Minibinder variants against a flavodoxin-like domain-containing protein

The target was a flavodoxin-like domain-containing protein from Pseudomonadota, possibly a single domain of it. Its site comprised a helical surface, a neighbouring loop and the hydrophobic C-terminal tail.

Target sequence: MELLIVYHSRTGGSRQMAEAAFEAAREECDVRLLRAEEAGPEDLLRAQGYLFCAPENLAALSGAMKEFFDLCYYPVLGQIEGRPYAQMVCAGSDGANAARQTARIATGWRLREVQEPLIVCTHAQSPEAILADKTIPEADLESCRELGAALAAGLAMGVF

Starting binder, 85 residues: DKRGKALLQEEARKELLKAAAELNARTYSSKEDAARVVRETAAEVIEKLRRFSIANGISRGIFERMARAAAFFFGMFQHEIAKRM

Predicted starting complex, target first:
């Protein structure tokens, strides 16, 4: 059983979240961590469950993560139905629209959503703060670890 | 160590699959009723795993990690039940 974590990050927030989930999850099953720019249809077909992690940029899912979905959607359509997934979003103040966009794509693939989206808000409001490198609070990183570990443990136990 | 973790993982797998089957077979009067039943079931399963860990000399740290995974599993399961209602 393999969990695939696909992430995109521009300022480090989503990377920290994805890495935290990866480190916790790898204690429970085989896990791969790939950047959205480097993941493809073969990676989706290989894994038995998914964790998508990306920022909300300009009130939408980040462009690199959307491009990953665009490239992969039709090549894997009909071949990954029923596989479990969850998602994490790094946002300034909201994140809901990015989460909605990922969920609609996942519904098109007939993936099984096993948890509400984990949204971490940085509360960056000025252009300078929005563009600055992020440091995700330890409490939020712990939530990412718990999600990653629970998803991986469920895959390993065969309960999804 | 590795032997204790594997023993607990197999026991947890059995208990979680049994609990999932029982929860799926039920009908619920409301989302609140479903949430209550899932929470009660989770507490029962985690207590069974705690007793199992003690009886088998499994370390507290190994049990605590498994208990957190089990709690998350029931949270994910509660989410699934709520969606179909």
């Amino acid at each position: 059983m393999e969990l695939l974590i696909v992430y995109h990050s521009r300022t480090g927030g989503s990377r920290q979240m994805a890495e935290a989930a990866f480190e916790a999850a790898r204690e429970e099953c085989d896990v791969r961590l790939l950047r959205a720019e480097e993941a493809g249809p073969e990676d989706l077909l290989r894994a038995q469950g998914y964790l998508f992690c990306a920022p909300e940029n300009l009130a939408a899912l980040s462009g690199a993560m959307k491009e990953f979905f665009d490239l992969c959607y039709y090549p894997v359509l009909g071949q990954i139905e029923g596989r479990p997934y969850a998602q994490m979003v790094c946002a300034g103040s909201d994140g809901a629209n990015a989460a909605r966009q990922t969920a609609r794509i996942a519904t098109g693939w007939r993936l099984r959503e096993v948890q509400e989206p984990l949204i971490v808000c940085t509360h960056a409001q000025s252009p300078e703060a929005i563009l600055a490198d992020k440091t995700i609070p330890e409490a939020d990183l712990e939530s990412c670890r718990e999600l990653g570990a629970a998803l991986a443990a469920g895959l390993a136990m065969g309960v999804f | 160590d590795k032997r204790g973790k594997a023993l607990l993982q197999e026991e947890a797998r059995k208990e979680l699959l049994k609990a999932a089957a029982e929860l799926n077979a039920r009908t619920y009067s409301s989302k609140e009723d479903a949430a209550r039943v899932v929470r009660e079931t989770a507490a029962e399963v985690i207590e069974k795993l705690r007793r199992f860990s003690i009886a088998n000399g499994i370390s507290r740290g190994i049990f605590e990690r498994m208990a957190r995974a089990a709690a998350f599993f029931f949270g994910m399961f509660q989410h699934e039940i709520a969606k179909r209602m």

All structures and outcomes came from computer prediction, and none was measured in a lab.

In helix 1 of the starting binder, Arg13, Leu16 and Leu17 covered target Met157 and Val159, while Lys5 hydrogen-bonded to the backbone of target Glu27. In helix 3, Phe73 touched target Val159, and Phe72 and Met76 lay across a patch that included target Gln115, Leu147, Ala150 and Phe160. Further along, binder His79, Glu80 and Lys83 made polar contacts with Arg112 and Glu113 in the target loop.

Mutant 1. For Phe73→Tyr/Met76→Gln, the model expected binding to fall relative to the start. Binder Phe73 had rested on target Val159, and Met76 on a largely nonpolar patch including Val114, Leu151 and Phe160. The mutant could not be placed reliably. Both replacements added polar groups that may have been costly to bury, but their effects were not separated.

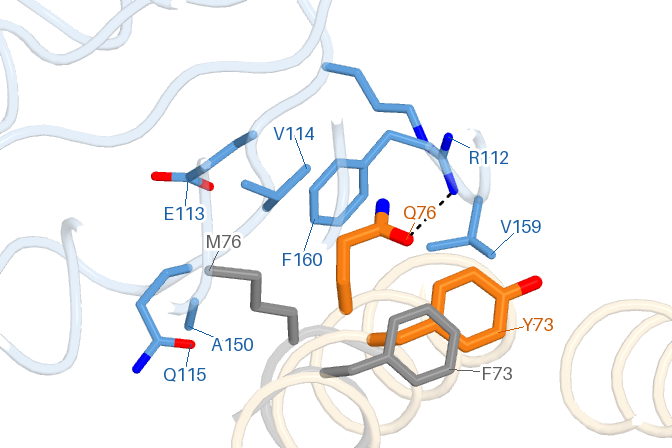
Phe73→Tyr/Met76→Gln near target Val114, Ala150, Val159 and Phe160, with old side chains in gray, new ones in orange and target residues in blue. These views use one predicted model apiece and draw its polar contacts as dashes; the description keeps to bonds found in a majority of the models.

Mutant 2. Phe73→Leu on the binder: predicted binding went far up against the start. The aromatic ring had touched target Val159, whereas leucine settled against Gly154. Glycine leaves a shallow hollow on a helix surface, and the smaller, still hydrophobic leucine probably fitted it better. This mutant became the running best.

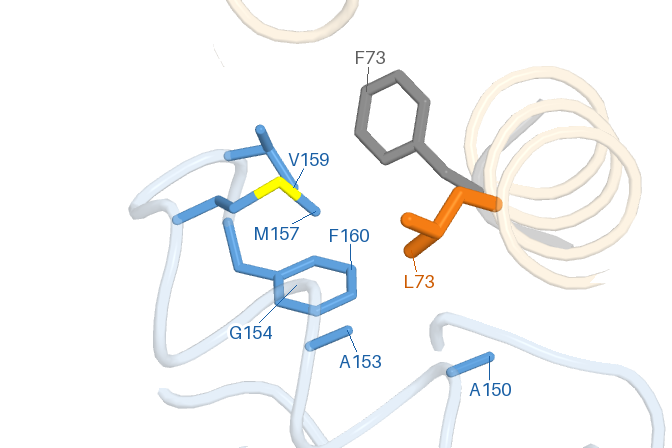
Phe73→Leu beside target Ala150, Gly154, Val159 and Phe160.

Mutant 3. Arg13→Lys/Leu73→Lys in the binder was expected to lower affinity for the target sharply. Binder Arg13 had lain against target Met157 and Leu73 against Gly154, and the mutant gave no dependable binding geometry. A charge in the nonpolar hollow seemed a likelier cause than the conservative change at position 13, although neither was tested alone.

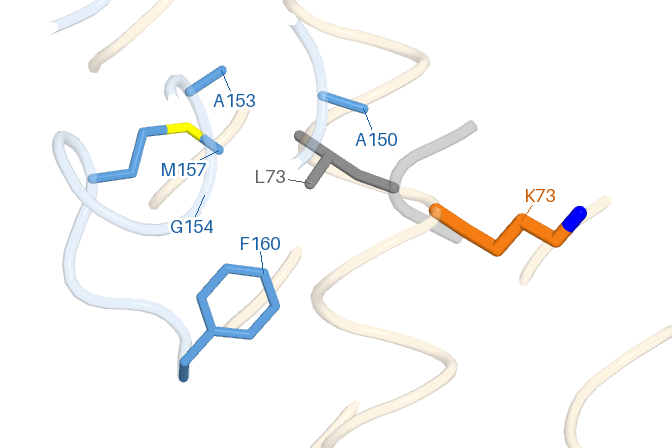
Leu73→Lys beside target Ala153, Gly154 and Met157.

Mutant 4. Adding Glu80→Gln to the binder was predicted to make binding weaker. Glutamine kept the helix 3 contact with target Val114 but, being neutral, gave up the salt bridge to Arg112. An amide that remained strongly polar without pairing with that charge may have been a poor trade. Glu80 stayed.

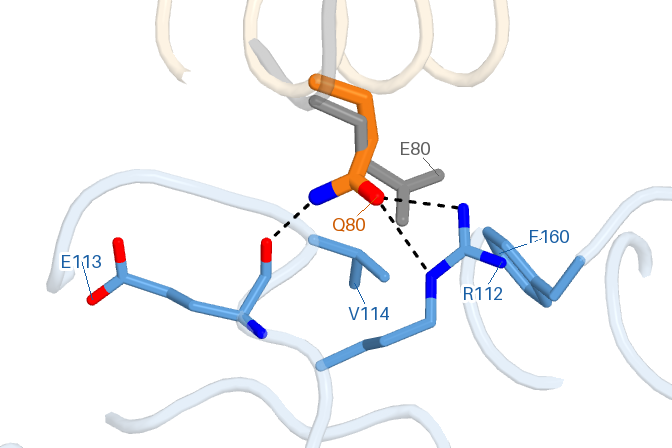
Glu80→Gln with target Arg112, Glu113 and Val114.

Mutant 5. For Ala20→Lys, the model expected binding to rise greatly. Alanine, in binder helix 1, had made no lasting contact. Lysine reached the target's tail and hydrogen-bonded to the backbone of Val159 and Phe160, while binder Arg13 gained a hydrogen bond to the Met157 backbone. The added reach apparently outweighed the nearby positive charge of target Arg112. Lys20 was carried forward.

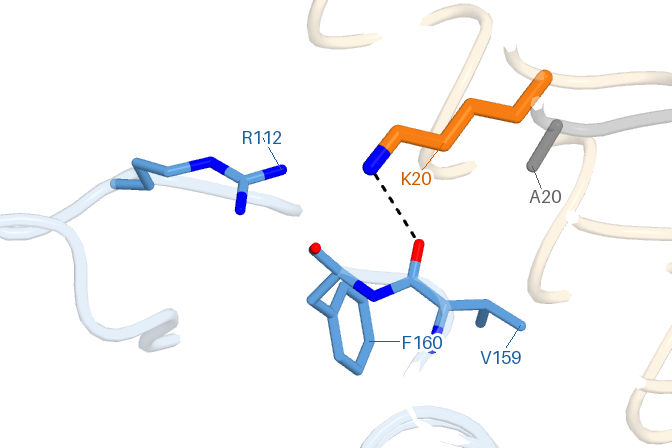
Ala20→Lys with target Arg112, Val159 and Phe160.

Mutant 6. Ala12→Met/Glu80→Asn on the binder: computed binding went far down against the running best. Met12 leaned on target Met157, which alanine had only grazed. Asn80, however, lost the salt bridge to target Arg112 and scarcely reached the loop. Binder Arg13 also lost its hydrogen bond to Met157, Met66 its contact with that residue, and Met76 its contact with target Leu151. Crowding around Met157, a looser hold on the loop, or both could have been responsible.

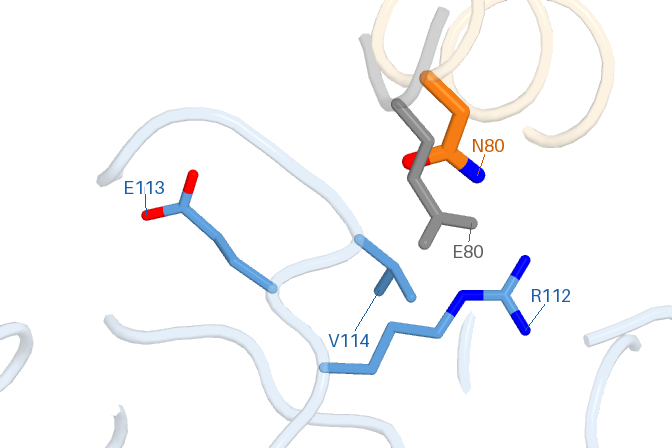
Glu80→Asn with target Arg112, Glu113 and Val114.

Mutant 7. Ala34→Leu/Ala69→Ile in the binder was expected to raise affinity for the target. In helix 3, Ala69 had only brushed target Ala150 and Ala153, whereas isoleucine packed against Glu28, Ala149 and Ala153. Binder Arg65 gained a salt bridge to target Glu28 and a hydrogen bond to the Ala24 backbone, and binder Gln9 met Met157, though Arg13 lost its hydrogen bond there. Position 34, in helix 2, made no lasting contact in either form. Better filling by Ile69 was thus the likelier explanation, but it was not isolated. Both replacements were kept.

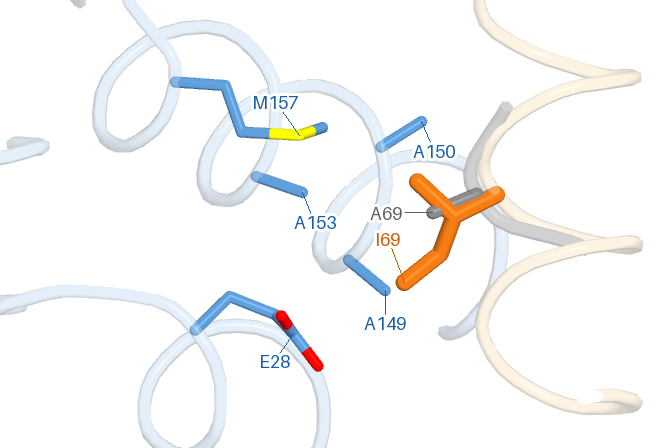
Ala69→Ile among target Glu28, Ala149, Ala150 and Ala153.

Mutant 8. Adding Lys20→Val to the binder was predicted to make little difference to binding. Valine gave up the hydrogen bonds to the target's tail and only skimmed Val159. Binder Gln9 and Met66 lost contact with target Met157, and Leu16 with Val159, while Met76 gained Ala150. Relief of the repulsion from target Arg112 may have offset the losses. The running best kept Lys20.

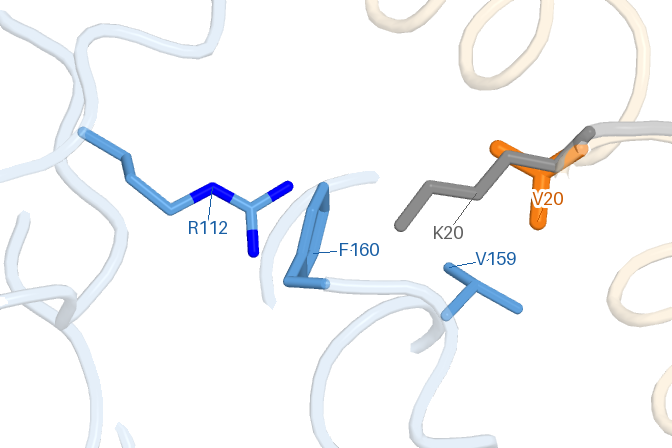
Lys20→Val with target Arg112, Val159 and Phe160.

Mutant 9. For Leu17→Tyr/Phe77→Val, the model expected binding to fall. Binder Leu17 and Phe77 had met target Val159 from helices 1 and 3, and neither new residue held a contact. Binder Leu73 also came away from Val159 and Phe160. The pair seemed to dismantle a hydrophobic cradle for the tail, with tyrosine perhaps too bulky or valine too short.

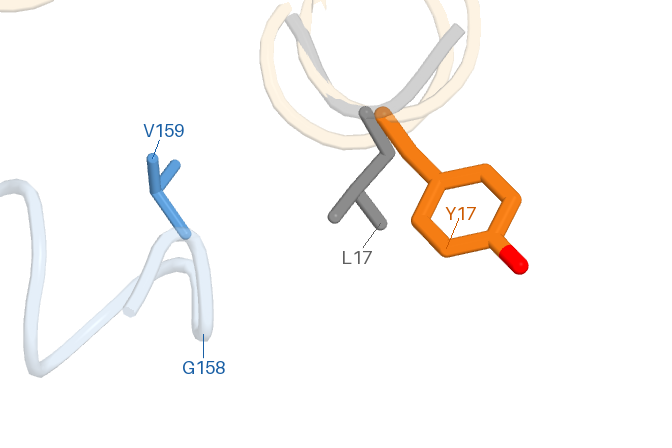
Leu17→Tyr near target Gly158 and Val159.

Mutant 10. Met76→Phe on the binder: modelled binding went down against the running best. Phenylalanine kept methionine's contacts with target Val114, Gln115 and Phe160 and added Leu147 and Ala150, but binder Glu80 lost its contact with Val114. The rigid ring may have fitted less comfortably than flexible methionine, despite touching more of the target.

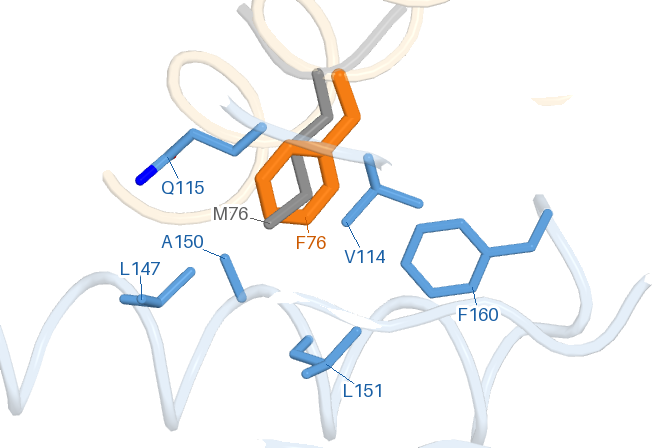
Met76→Phe among target Val114, Gln115, Leu147, Ala150 and Phe160.

Mutant 11. Phe72→Trp in the binder was expected to leave affinity for the target intact. Tryptophan covered the same target residues, Gln115, Glu146, Leu147 and Ala150, and added a hydrogen bond to Glu146, while binder Ile69 picked up Ala150. The new bond may merely have replaced one to water. Phe72 was retained.

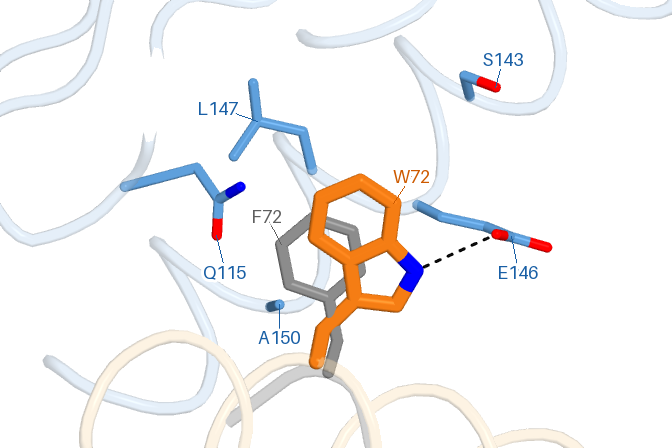
Phe72→Trp beside target Gln115, Glu146, Leu147 and Ala150.

Mutant 12. Adding His79→Tyr to the binder was predicted to leave binding much as it was. Tyrosine reproduced histidine's hydrogen bond to target Glu113 and its packing along the loop from Glu113 to Glu116, and binder Lys83 gained a hydrogen bond to the Glu113 backbone. Either polar ring seemed able to do the job, and His79 stayed.

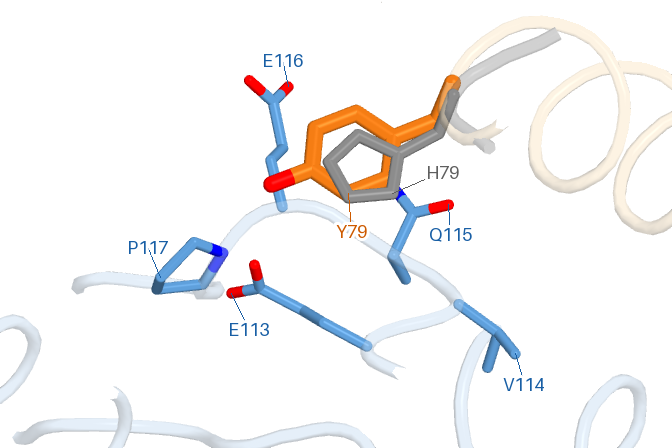
His79→Tyr along target Glu113, Val114, Gln115 and Glu116.

Mutant 13. For Glu80→Val, the model expected binding to hold. Valine lost the salt bridge to target Arg112 but still sat against Val114, and binder Met76 gained contact with Ala150. Nonpolar packing may have compensated in a way glutamine could not, although mutant 4 was built on an earlier design. Valine was not adopted.

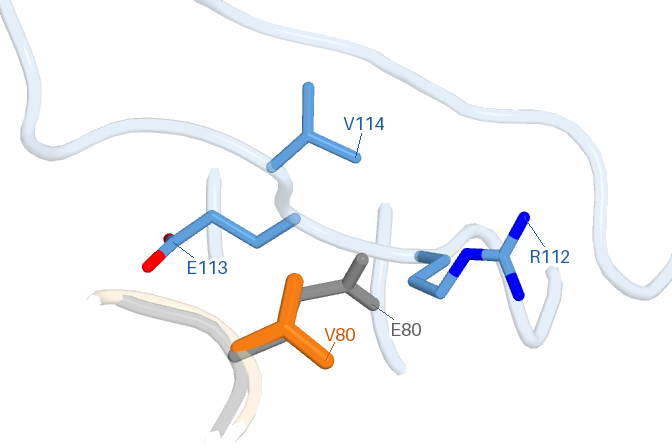
Glu80→Val with target Arg112, Glu113 and Val114.

Mutant 14. Lys5→Arg/Glu80→Asp on the binder: predicted binding stayed flat against the running best. Arg5 dropped lysine's hydrogen bond to the backbone of target Glu27. The shorter Asp80 kept the salt bridge to Arg112 but no longer reached Val114. Both lost contacts appeared dispensable here, unless opposing effects cancelled, and neither replacement was kept.

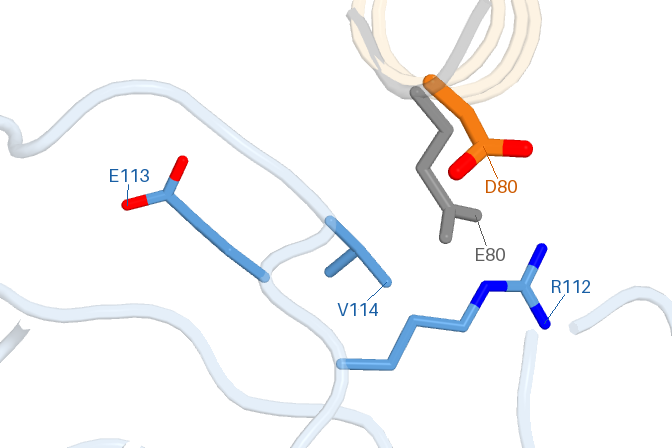
Glu80→Asp with target Arg112, Glu113 and Val114.

Mutant 15. Leu73→Phe in the binder was expected to lower affinity for the target steeply. Leucine by then touched target Ala150, Gly154, Val159 and Phe160. The restored ring touched these plus Ala153 and Met157, while binder Glu80 lost Val114. Together with mutant 2, this suggested that the ring was too large for the hollow and kept helix 3 from seating well.

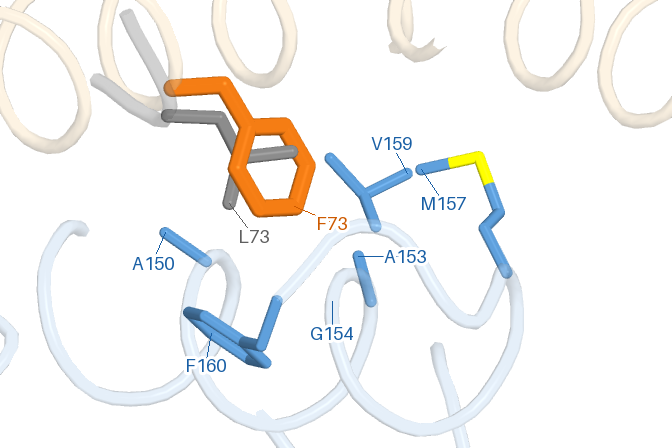
Leu73→Phe among target Ala150, Ala153, Gly154, Met157, Val159 and Phe160.

Mutant 16. Adding Phe72→Gln to the binder was predicted to make binding no different. Glutamine lost the ring's contact with target Leu147, stayed against Glu146 and Ala150, and hydrogen-bonded to Gln115. This partly polar patch seemed to accept a hydrogen bond in place of aromatic packing. The running best was unchanged.

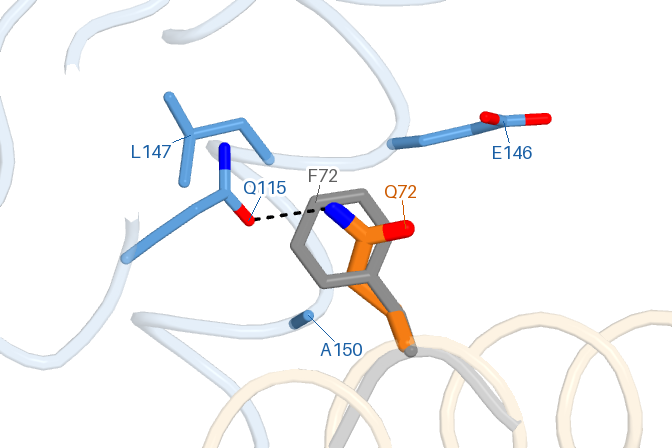
Phe72→Gln beside target Gln115, Glu146, Leu147 and Ala150.

Mutant 17. For Arg13→Ile/His79→Lys, the model expected binding to fall a long way. Ile13 still lay against target Met157. Lys79 kept Gln115 and Glu116 but lost histidine's hydrogen bond to Glu113 and its packing on Glu113 and Val114. Binder Glu80 also left Val114, although Lys83 gained a hydrogen bond to the Glu113 backbone. The contacts pointed to loss of the ring at position 79, but a contribution from Ile13 could not be excluded.

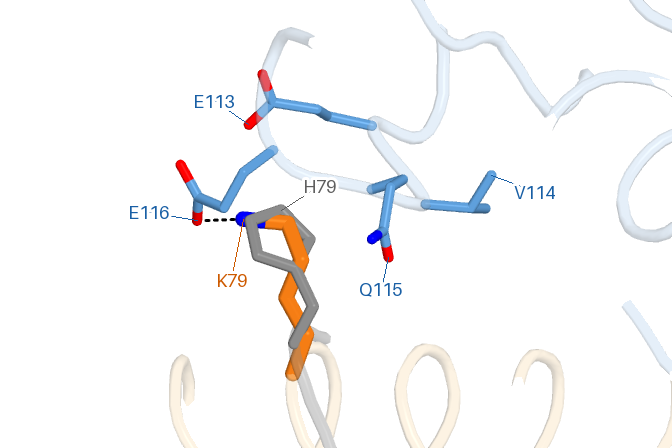
His79→Lys along target Glu113, Val114, Gln115 and Glu116.

The best design overall was mutant 7, which carried Ala20→Lys/Ala34→Leu/Ala69→Ile/Phe73→Leu. It was predicted to bind far better than the start, and its interface was modelled with confidence.

Final binder: DKRGKALLQEEARKELLKAKAELNARTYSSKEDLARVVRETAAEVIEKLRRFSIANGISRGIFERMARIAAFLFGMFQHEIAKRM

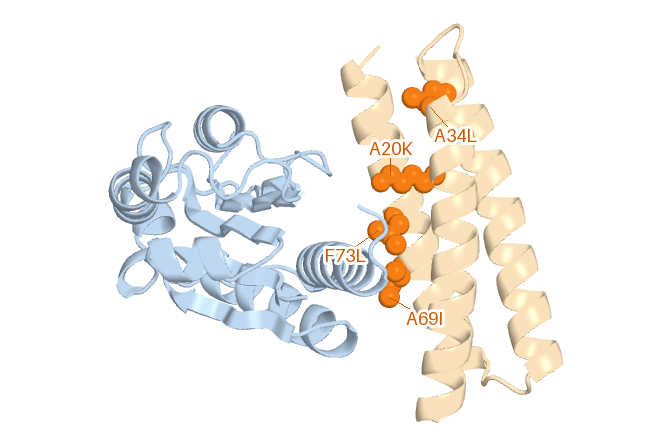
The whole final complex, with the target in pale blue, the binder in pale orange and the side chains that differ from the start as orange spheres.

The predictions favored closely fitted hydrophobic side chains against the target's last helix and tail. Binder position 73, over target Gly154, did much better with leucine than phenylalanine, and position 76, by Val114 and Phe160, did best with methionine. Binder Leu17 and Phe77 were favored as a pair around target Val159. Ile69, introduced alongside Leu34, filled space beside target Ala149 and Ala153.

Around this core, the predictions allowed more choice. Binder position 20 favored lysine over alanine, with valine about as good as lysine. Position 79 suited a hydrogen-bonding ring, histidine or tyrosine, against target Glu113. Position 80 accepted an acid paired with target Arg112 or a valine against Val114, and position 72 took phenylalanine, tryptophan or glutamine.

The predictions disfavored aromatic bulk at binder positions 73 and 76, even when it added contacts, and glutamine at 80. On the less certain evidence of paired replacements, they also argued against polar or charged residues at 73 and 76, asparagine at 80 and lysine at 79.